The target was a type II toxin-antitoxin system PemK/MazF family toxin from Bacillaceae.

Target sequence: MEKESQISNNDSQNEKELPFLPIGTIVNARLEFKHIETGESIQSRPRPVLVLRDYGDGAVKIATITSRIEKKHVQEYGHLLEKSEEYGLKKKSAVLCTRFNIGVLAKENLSEPYAHVPFTEMKKILEKAEALNKKEHGLQIRLVSELER

Starting antibody Fv, numbered sequentially along each chain: VH: EVQLQESGPSLVKPSQTLSLTCSVTGDSITSYEWSWIRKFPGNKLEYMGYIIPGDHTYYHPSLKSRISITRDTSKNQYYLQLNSVTTEDTATYYCASDELNVWGAGTTVTVSS VL: DIVLTQSPATLSVTPGDSVSLSCRASQSVNWALHWYQQKSHESPRLLIKYIDMIVSGIPSRFSGSGSGTDFTLSINSVETEDFGMYFCQQSGIGPETFGGGTKLEIK

In silico complex, binder last:
């Protein structure tokens, strides 16, 4: 039989509740990947992610943000944040909109919010993600090798 | 095209467990959010809960003590269990995915002696 | 829970009339306010997502608007196939909730 949720029983371990994260919020996250061949978990350096939905039970849906906007797959599958600095990002960046780059994280793995994307731009991001999702049925976040150099 | 179909009993006695199945075709249930929603007599809708990748579940707080949503990826099905039903659980039950904007046709369940 | 209050409960109109249906949220839902139509013996049909984004395939006579806690579904020149129930729904703060519905009926 499954154990009762830690959220319901673990007030002593988690003294404060995690804040609600509105859609469009930017936070940093360490992303956890599984190596395709070995199955071994790999954790990224902290990187910006865009909140797509707060499920209200400690999980959030996010999309990856990258500053590697020169890459062809970013140009084709990403949404360029033309006003990145106004959104609190240090470099011109893009939101990766494929299902491969959209996933679910525990809220405890996220930093405090530091930026927001306006609703008018969020609509464009959501529309692109929906269009790409129809092309990429069944895809999930893929492992990204983290290299220490 | 993604299609969803509910199946299960149309009549359940009070105090029993209501068990429904949603069969999904056209895409894998390993992705996306998969929901159960019900419509009461009188046209009131209630979002009961959902299951997402990683088998995280979210349940409406009023149902949390007696609801369970699970999935079987090998059958491409997900399930609703609602324990200790009363006549107030009489409703049409829908499975749905908000992300895919698809709904099942619904199945009416009556809770009665 | 976020309470969505829809008004009026029933709206009787003649085809060709233009109408507005109101949805008021008990607190901000962070633009995650959606509109569904449900006709007799059918599953709900999404019309508008995120306040004003018309879903592909939905007639352009439907539109959404609003801000803060006050939202409106508008139907410009009601057609006979538009009669039925209309629900607002929020997905911005769990749990997701529906409004009580507005019945659009022929006068």
């Amino acid at each position: 039989m499954e154990k009762e949720s830690q959220i319901s029983n673990n007030d002593s371990q988690n003294e404060k509740e995690l804040p609600f994260l509105p859609i469009g919020t930017i936070v940093n996250a360490r992303l956890e990947f599984k190596h395709i061949e070995t199955g071994e978990s790999i954790q990224s350096r902290p990187r910006p992610v865009l909140v797509l939905r707060d499920y209200g039970d400690g999980a959030v849906k996010i999309a990856t943000i990258t500053s590697r906007i020169e890459k062809k797959h970013v140009q084709e599958y990403g949404h360029l944040l033309e006003k990145s600095e106004e959104y609190g990002l240090k470099k011109k960046s893009a939101v990766l909109c494929t299902r491969f780059n959209i996933g679910v994280l525990a809220k405890e793995n996220l930093s405090e919010p530091y930026a927001h994307v306006p609703f008018t731009e969020m609509k464009k991001i959501l529309e692109k993600a929906e269009a790409l999702n129809k092309k990429e049925h069944g895809l999930q976040i893929r492992l990204v090798s983290e290299l220490e150099r | 095209e993604v299609q969803l179909q509910e199946s299960g009993p149309s009549l359940v006695k009070p105090s029993q467990t209501l068990s429904l199945t949603c069969s999904v075709t056209g895409d894998s249930i390993t992705s996306y959010e998969w929901s159960w929603i019900r419509k009461f007599p009188g046209n009131k809708l209630e979002y009961m809960g959902y299951i997402i990748p990683g088998d995280h579940t979210y349940y409406h707080p009023s149902l949390k003590s007696r609801i369970s949503i699970t999935r079987d990826t090998s059958k491409n099905q997900y399930y609703l269990q609602l324990n200790s039903v009363t006549t107030e659980d009489t409703a049409t039950y829908y499975c749905a995915s908000d992300e895919l904007n698809v709904w099942g046709a619904g199945t009416t369940v009556t809770v009665s002696s | 829970d976020i309470v969505l209050t829809q008004s009026p409960a029933t709206l009787s109109v003649t085809p060709g009339d233009s109408v507005s249906l109101s949805c008021r949220a008990s607190q901000s839902v962070n633009w995650a306010l959606h509109w569904y139509q449900q006709k007799s013996h059918e599953s709900p049909r999404l019309l508008i997502k995120y306040i004003d984004m018309i879903v592909s395939g939905i007639p352009s006579r439907f539109s959404g608007s609003g801000s803060g806690t006050d939202f409106t579904l508008s139907i410009n020149s009601v057609e006979t196939e538009d009669f039925g129930m209309y629900f607002c729904q929020q997905s911005g703060i769990g749990p997701e909730t529906f409004g009580g519905g507005t019945k659009l009926e022929i006068k």

All structures and outcomes below were predicted rather than measured, and real binding may differ.

The first variant combined light-chain G92->Q and I93->T in CDR-L3. G92 had grazed target F20 and D54, while I93 had rested against F20. The predicted effect was negative, and no reliable binding pose emerged. Lost hydrophobic contact or crowding at the glycine site could have been responsible.

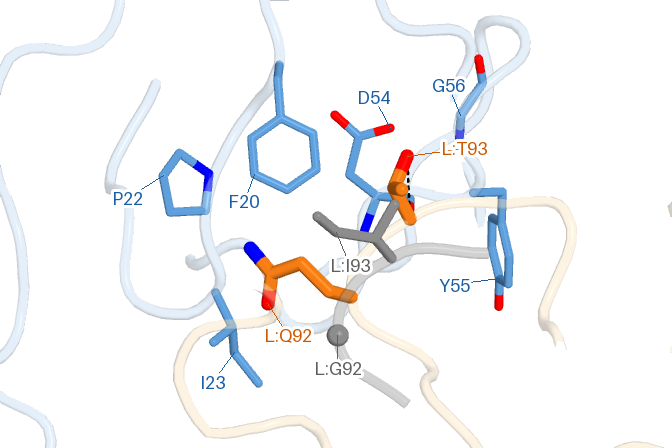
Light-chain G92->Q and I93->T, with old side chains in gray, new ones in orange and target residues, including F20 and D54, in blue. Dashes in these pictures mark polar contacts in a single prediction; a bond that most other predictions lack is treated as absent in the text.

Heavy-chain L100->K in CDR-H3 was next paired with light-chain G94->D in CDR-L3. The original residues had lightly touched target N133 and Y55, respectively. This variant underperformed in silico and could not be placed with confidence. Either new charge may have been poorly accommodated.

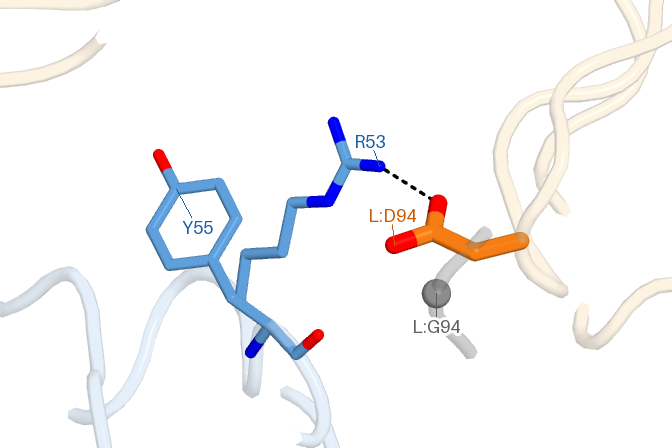
Light-chain G94->D beside target R53 and Y55.

Another variant joined heavy-chain D98->L in CDR-H3 to light-chain Y50->N in CDR-L2. The aspartate had only skimmed target R53, whereas the tyrosine had lain against the hydrophobic patch of I23, F119 and L126. The pair came out about level with the parent sequence in the prediction and was not retained. L98 made no consistent contact, and N50 scarcely reached F119 and L126. Light-chain W31 gained packing against target L126, perhaps compensating, although heavy-chain Y32 and light-chain N30 lost theirs against N133 and P22.

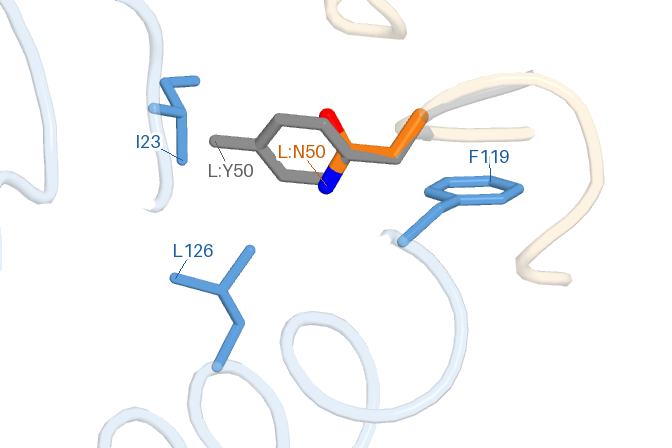
Light-chain Y50->N with target I23, F119 and L126.

Heavy-chain Y32->Q replaced a CDR-H1 tyrosine that had leaned on target R99 and N133 and hydrogen-bonded to the latter. The mutation was expected to reduce affinity. No dependable pose remained, suggesting that flexible glutamine could not supply the ring's broad packing surface.

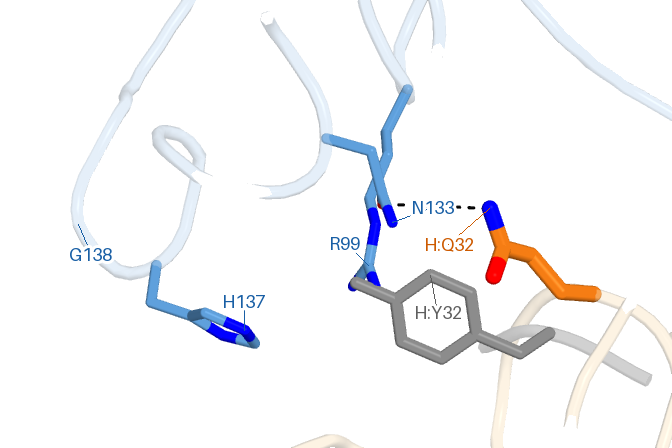
Heavy-chain Y32->Q near target R99, N133 and H137.

Heavy-chain S31->N in CDR-H1 was then combined with light-chain N30->L in CDR-L1. The serine had brushed target R99, and the asparagine had sat against P22. The variant came out behind in the prediction, with no trustworthy pose to show which mutation was responsible.

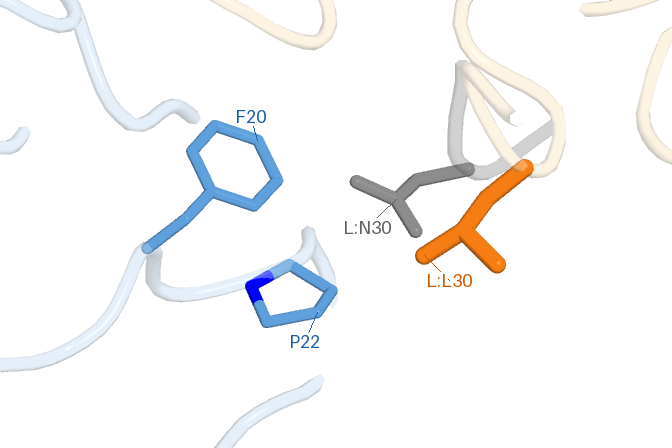
Light-chain N30->L beside target F20 and P22.

Light-chain Y50->F removed only the hydroxyl from the ring contacting target I23, F119 and L126. The predicted effect was negative, and the binding geometry became uncertain. The contacts did not explain this, although the earlier tolerance of asparagine, in a double mutant, hinted that a polar group mattered here.

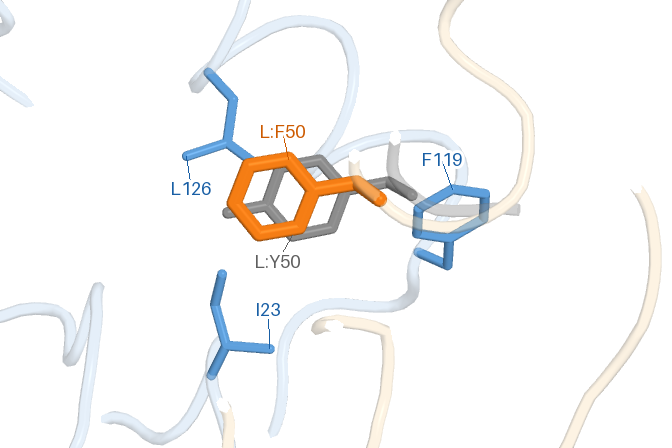
Light-chain Y50->F with target I23, F119 and L126.

Light-chain W31->V and D52->Q altered CDR-L1 and CDR-L2 together. The tryptophan had covered target I23, F119 and M122, and the aspartate had formed a salt bridge with K123. The pair underperformed in silico and yielded no reliable complex. The smaller hydrophobic surface, the missing charge or both could have accounted for this.

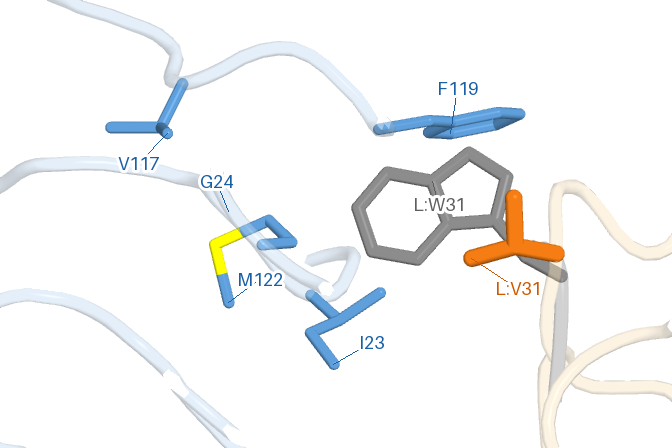
Light-chain W31->V near target I23, F119 and M122.

With the parent sequence still unchanged, heavy-chain S31->N was paired with light-chain G94->A, at sites that had marginally contacted target R99 and Y55. This variant came out far ahead in the prediction and became the parent sequence. N31 packed against R99, while A94 still only grazed Y55. Heavy-chain E33 gained a salt bridge to target K61, and heavy-chain Y32 lost its packing against N133. Asparagine's longer reach or a stiffening of the loop by alanine may have helped, but neither mutation was tested alone, and S31->N had also appeared in an unfavorable pair.

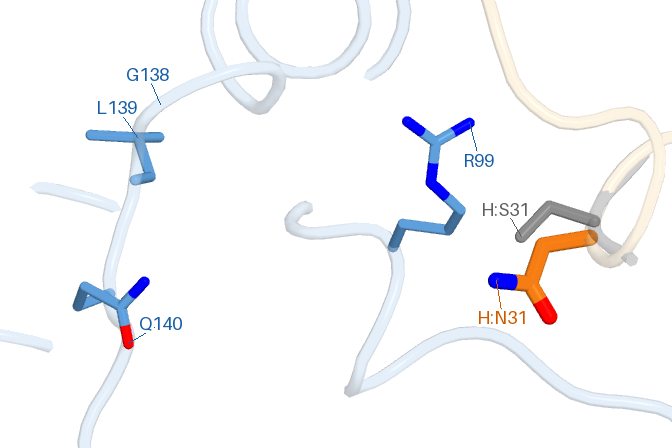
Heavy-chain S31->N with target R99, G138, L139 and Q140.

On this background, heavy-chain Y50->E in CDR-H2 accompanied heavy-chain L100->V. The tyrosine had rested on target Y55, and the leucine had just reached N133. The combination was expected to reduce affinity. E50 formed a salt bridge with target R53, while V100 had no persistent partner. The added charge pair apparently failed to make up for the lost aromatic packing, the shorter side chain at position 100 or both.

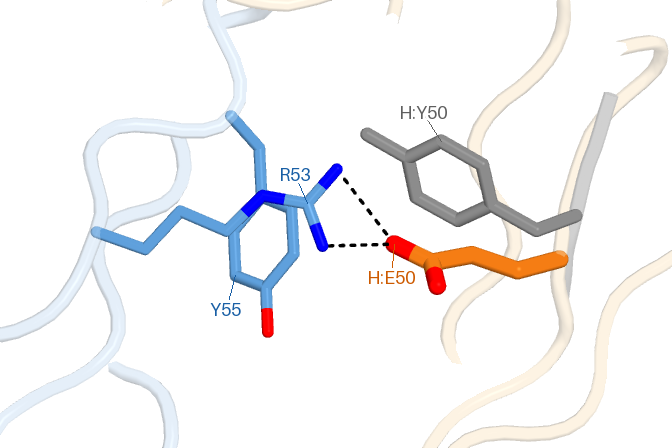
Heavy-chain Y50->E beside target R53 and Y55.

Light-chain W31->Y exchanged the tryptophan lying against target I23 and F119 for a smaller aromatic residue. It outperformed the parent sequence in silico by a wide margin and was carried forward. Y31 kept the F119 contact as the pose shifted. Light-chain S91 gained a backbone hydrogen bond to target R53, and heavy-chain E33 lost its salt bridge to that arginine. The smaller ring may have let the Fv settle more favorably while still covering F119.

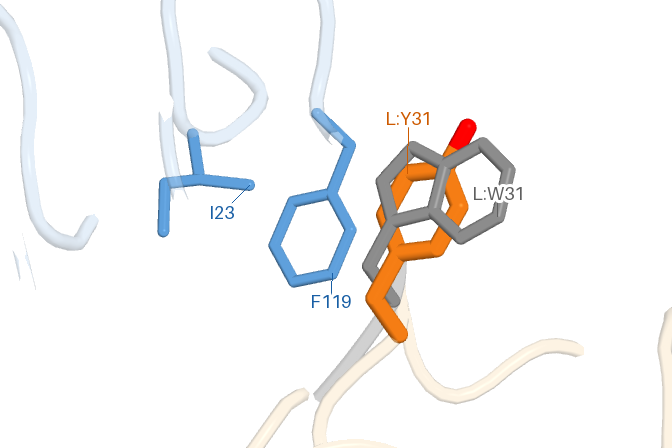
Light-chain W31->Y with target I23 and F119.

Heavy-chain H56->F changed a CDR-H2 residue in faint contact with target D57 and A59. The predicted effect was strongly negative. F56 packed against target I7, A59 and A106 in a shifted pose. Heavy-chain D27 and Y32 gained polar contacts with R99, and E33 switched from K61 to R53, but the hydrogen bonds from heavy-chain N31 to R99 and Y50 to R53 disappeared. The new hydrophobic contact may have drawn the Fv away from a better polar arrangement.

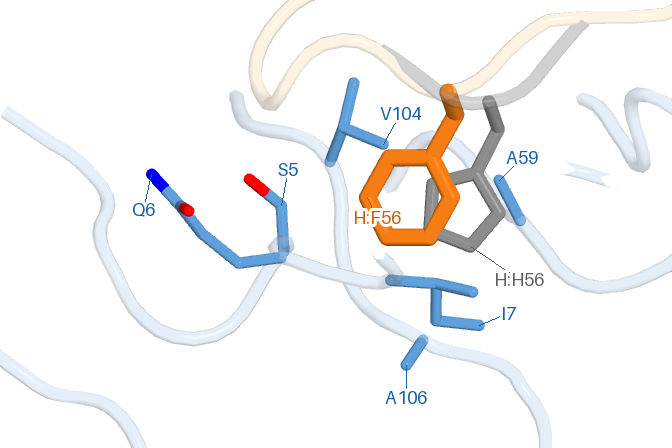
Heavy-chain H56->F near target I7, A59 and A106, with the old binder superimposed on the new pose.

Heavy-chain E33->N neutralized a CDR-H1 glutamate that had formed a salt bridge with target K61 and both packed against and hydrogen-bonded to Y55. Predicted affinity was essentially unchanged, and the parent sequence was kept. N33 preserved only the Y55 hydrogen bond, and heavy-chain N31 lost its backbone hydrogen bond to R99. The charge thus seemed dispensable, perhaps because heavy-chain E99 also paired with K61.

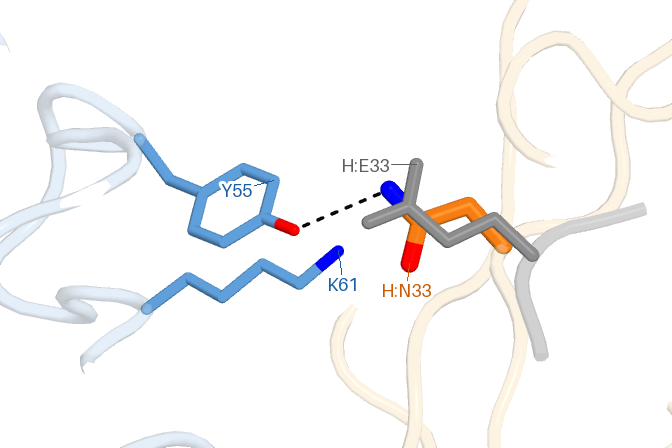
Heavy-chain E33->N beside target Y55 and K61.

Heavy-chain Y32->D was combined with heavy-chain H56->F. The tyrosine had lain against target R99, and the histidine had skimmed D57 and A59. The variant came out far behind in the prediction. D32 formed a salt bridge with R99, and F56 contacted A59 and A106. The pose moved again, adding other salt bridges but costing heavy-chain N31 its hydrogen bond to R99 and E33 its hold on Y55. Since H56->F had been very unfavorable alone, it may have sufficed to explain the result.

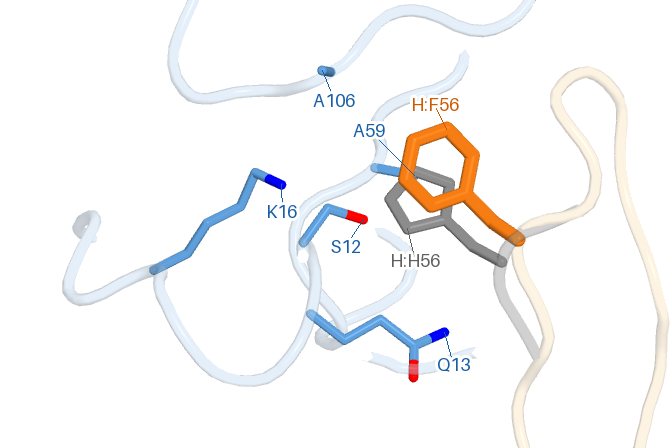
Heavy-chain H56->F near target A59 and A106, with the old binder overlaid on the new pose.

Heavy-chain P53->T replaced a CDR-H2 proline that had only brushed target V104. The mutation underperformed in silico. T53 found no stable contact, and the pose shifted. Heavy-chain N31 and Y32 rearranged around target R99, while heavy-chain E33 lost its salt bridge to K61 and Y50 its hydrogen bond to R53. Proline had probably helped by constraining the loop.

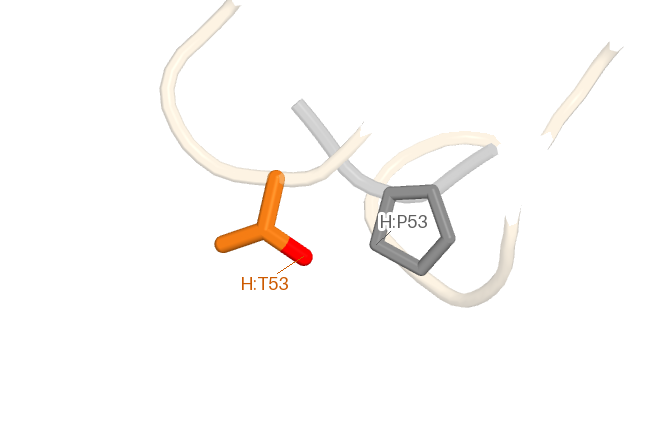
Heavy-chain P53->T, with no target residue near enough to be drawn.

The best design carried heavy-chain S31->N with light-chain W31->Y and G94->A. Together these mutations were expected to enhance affinity greatly over the starting Fv, and the interface was modelled with confidence.

Final sequence: VH: EVQLQESGPSLVKPSQTLSLTCSVTGDSITNYEWSWIRKFPGNKLEYMGYIIPGDHTYYHPSLKSRISITRDTSKNQYYLQLNSVTTEDTATYYCASDELNVWGAGTTVTVSS VL: DIVLTQSPATLSVTPGDSVSLSCRASQSVNYALHWYQQKSHESPRLLIKYIDMIVSGIPSRFSGSGSGTDFTLSINSVETEDFGMYFCQQSGIAPETFGGGTKLEIK

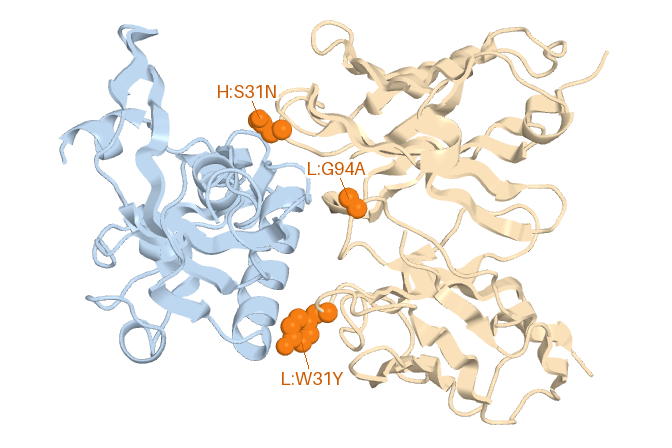
The final complex, with the target in pale blue, the binder in pale orange and side chains differing from the start as orange spheres.

Overall, the predictions favored tyrosines at light-chain 31 and 50 over target F119, with light-chain I93 against F20. They also favored the pairing of heavy-chain N31 with light-chain A94, and an aromatic heavy-chain Y32 beside target R99. Heavy-chain Y50, I52 and Y58 surrounded target Y55, to which either glutamate or asparagine at heavy-chain 33 could hydrogen-bond. Complementary charges completed the site: heavy-chain E99 met target K61 and R99, while light-chain E96, D52 and K49 met R53, K123 and E130, respectively. The predictions disfavored phenylalanine at heavy-chain 56 or light-chain 50, glutamine at heavy-chain 32 and threonine in place of heavy-chain P53. Extra salt bridges or hydrophobic contacts did not by themselves make a design better.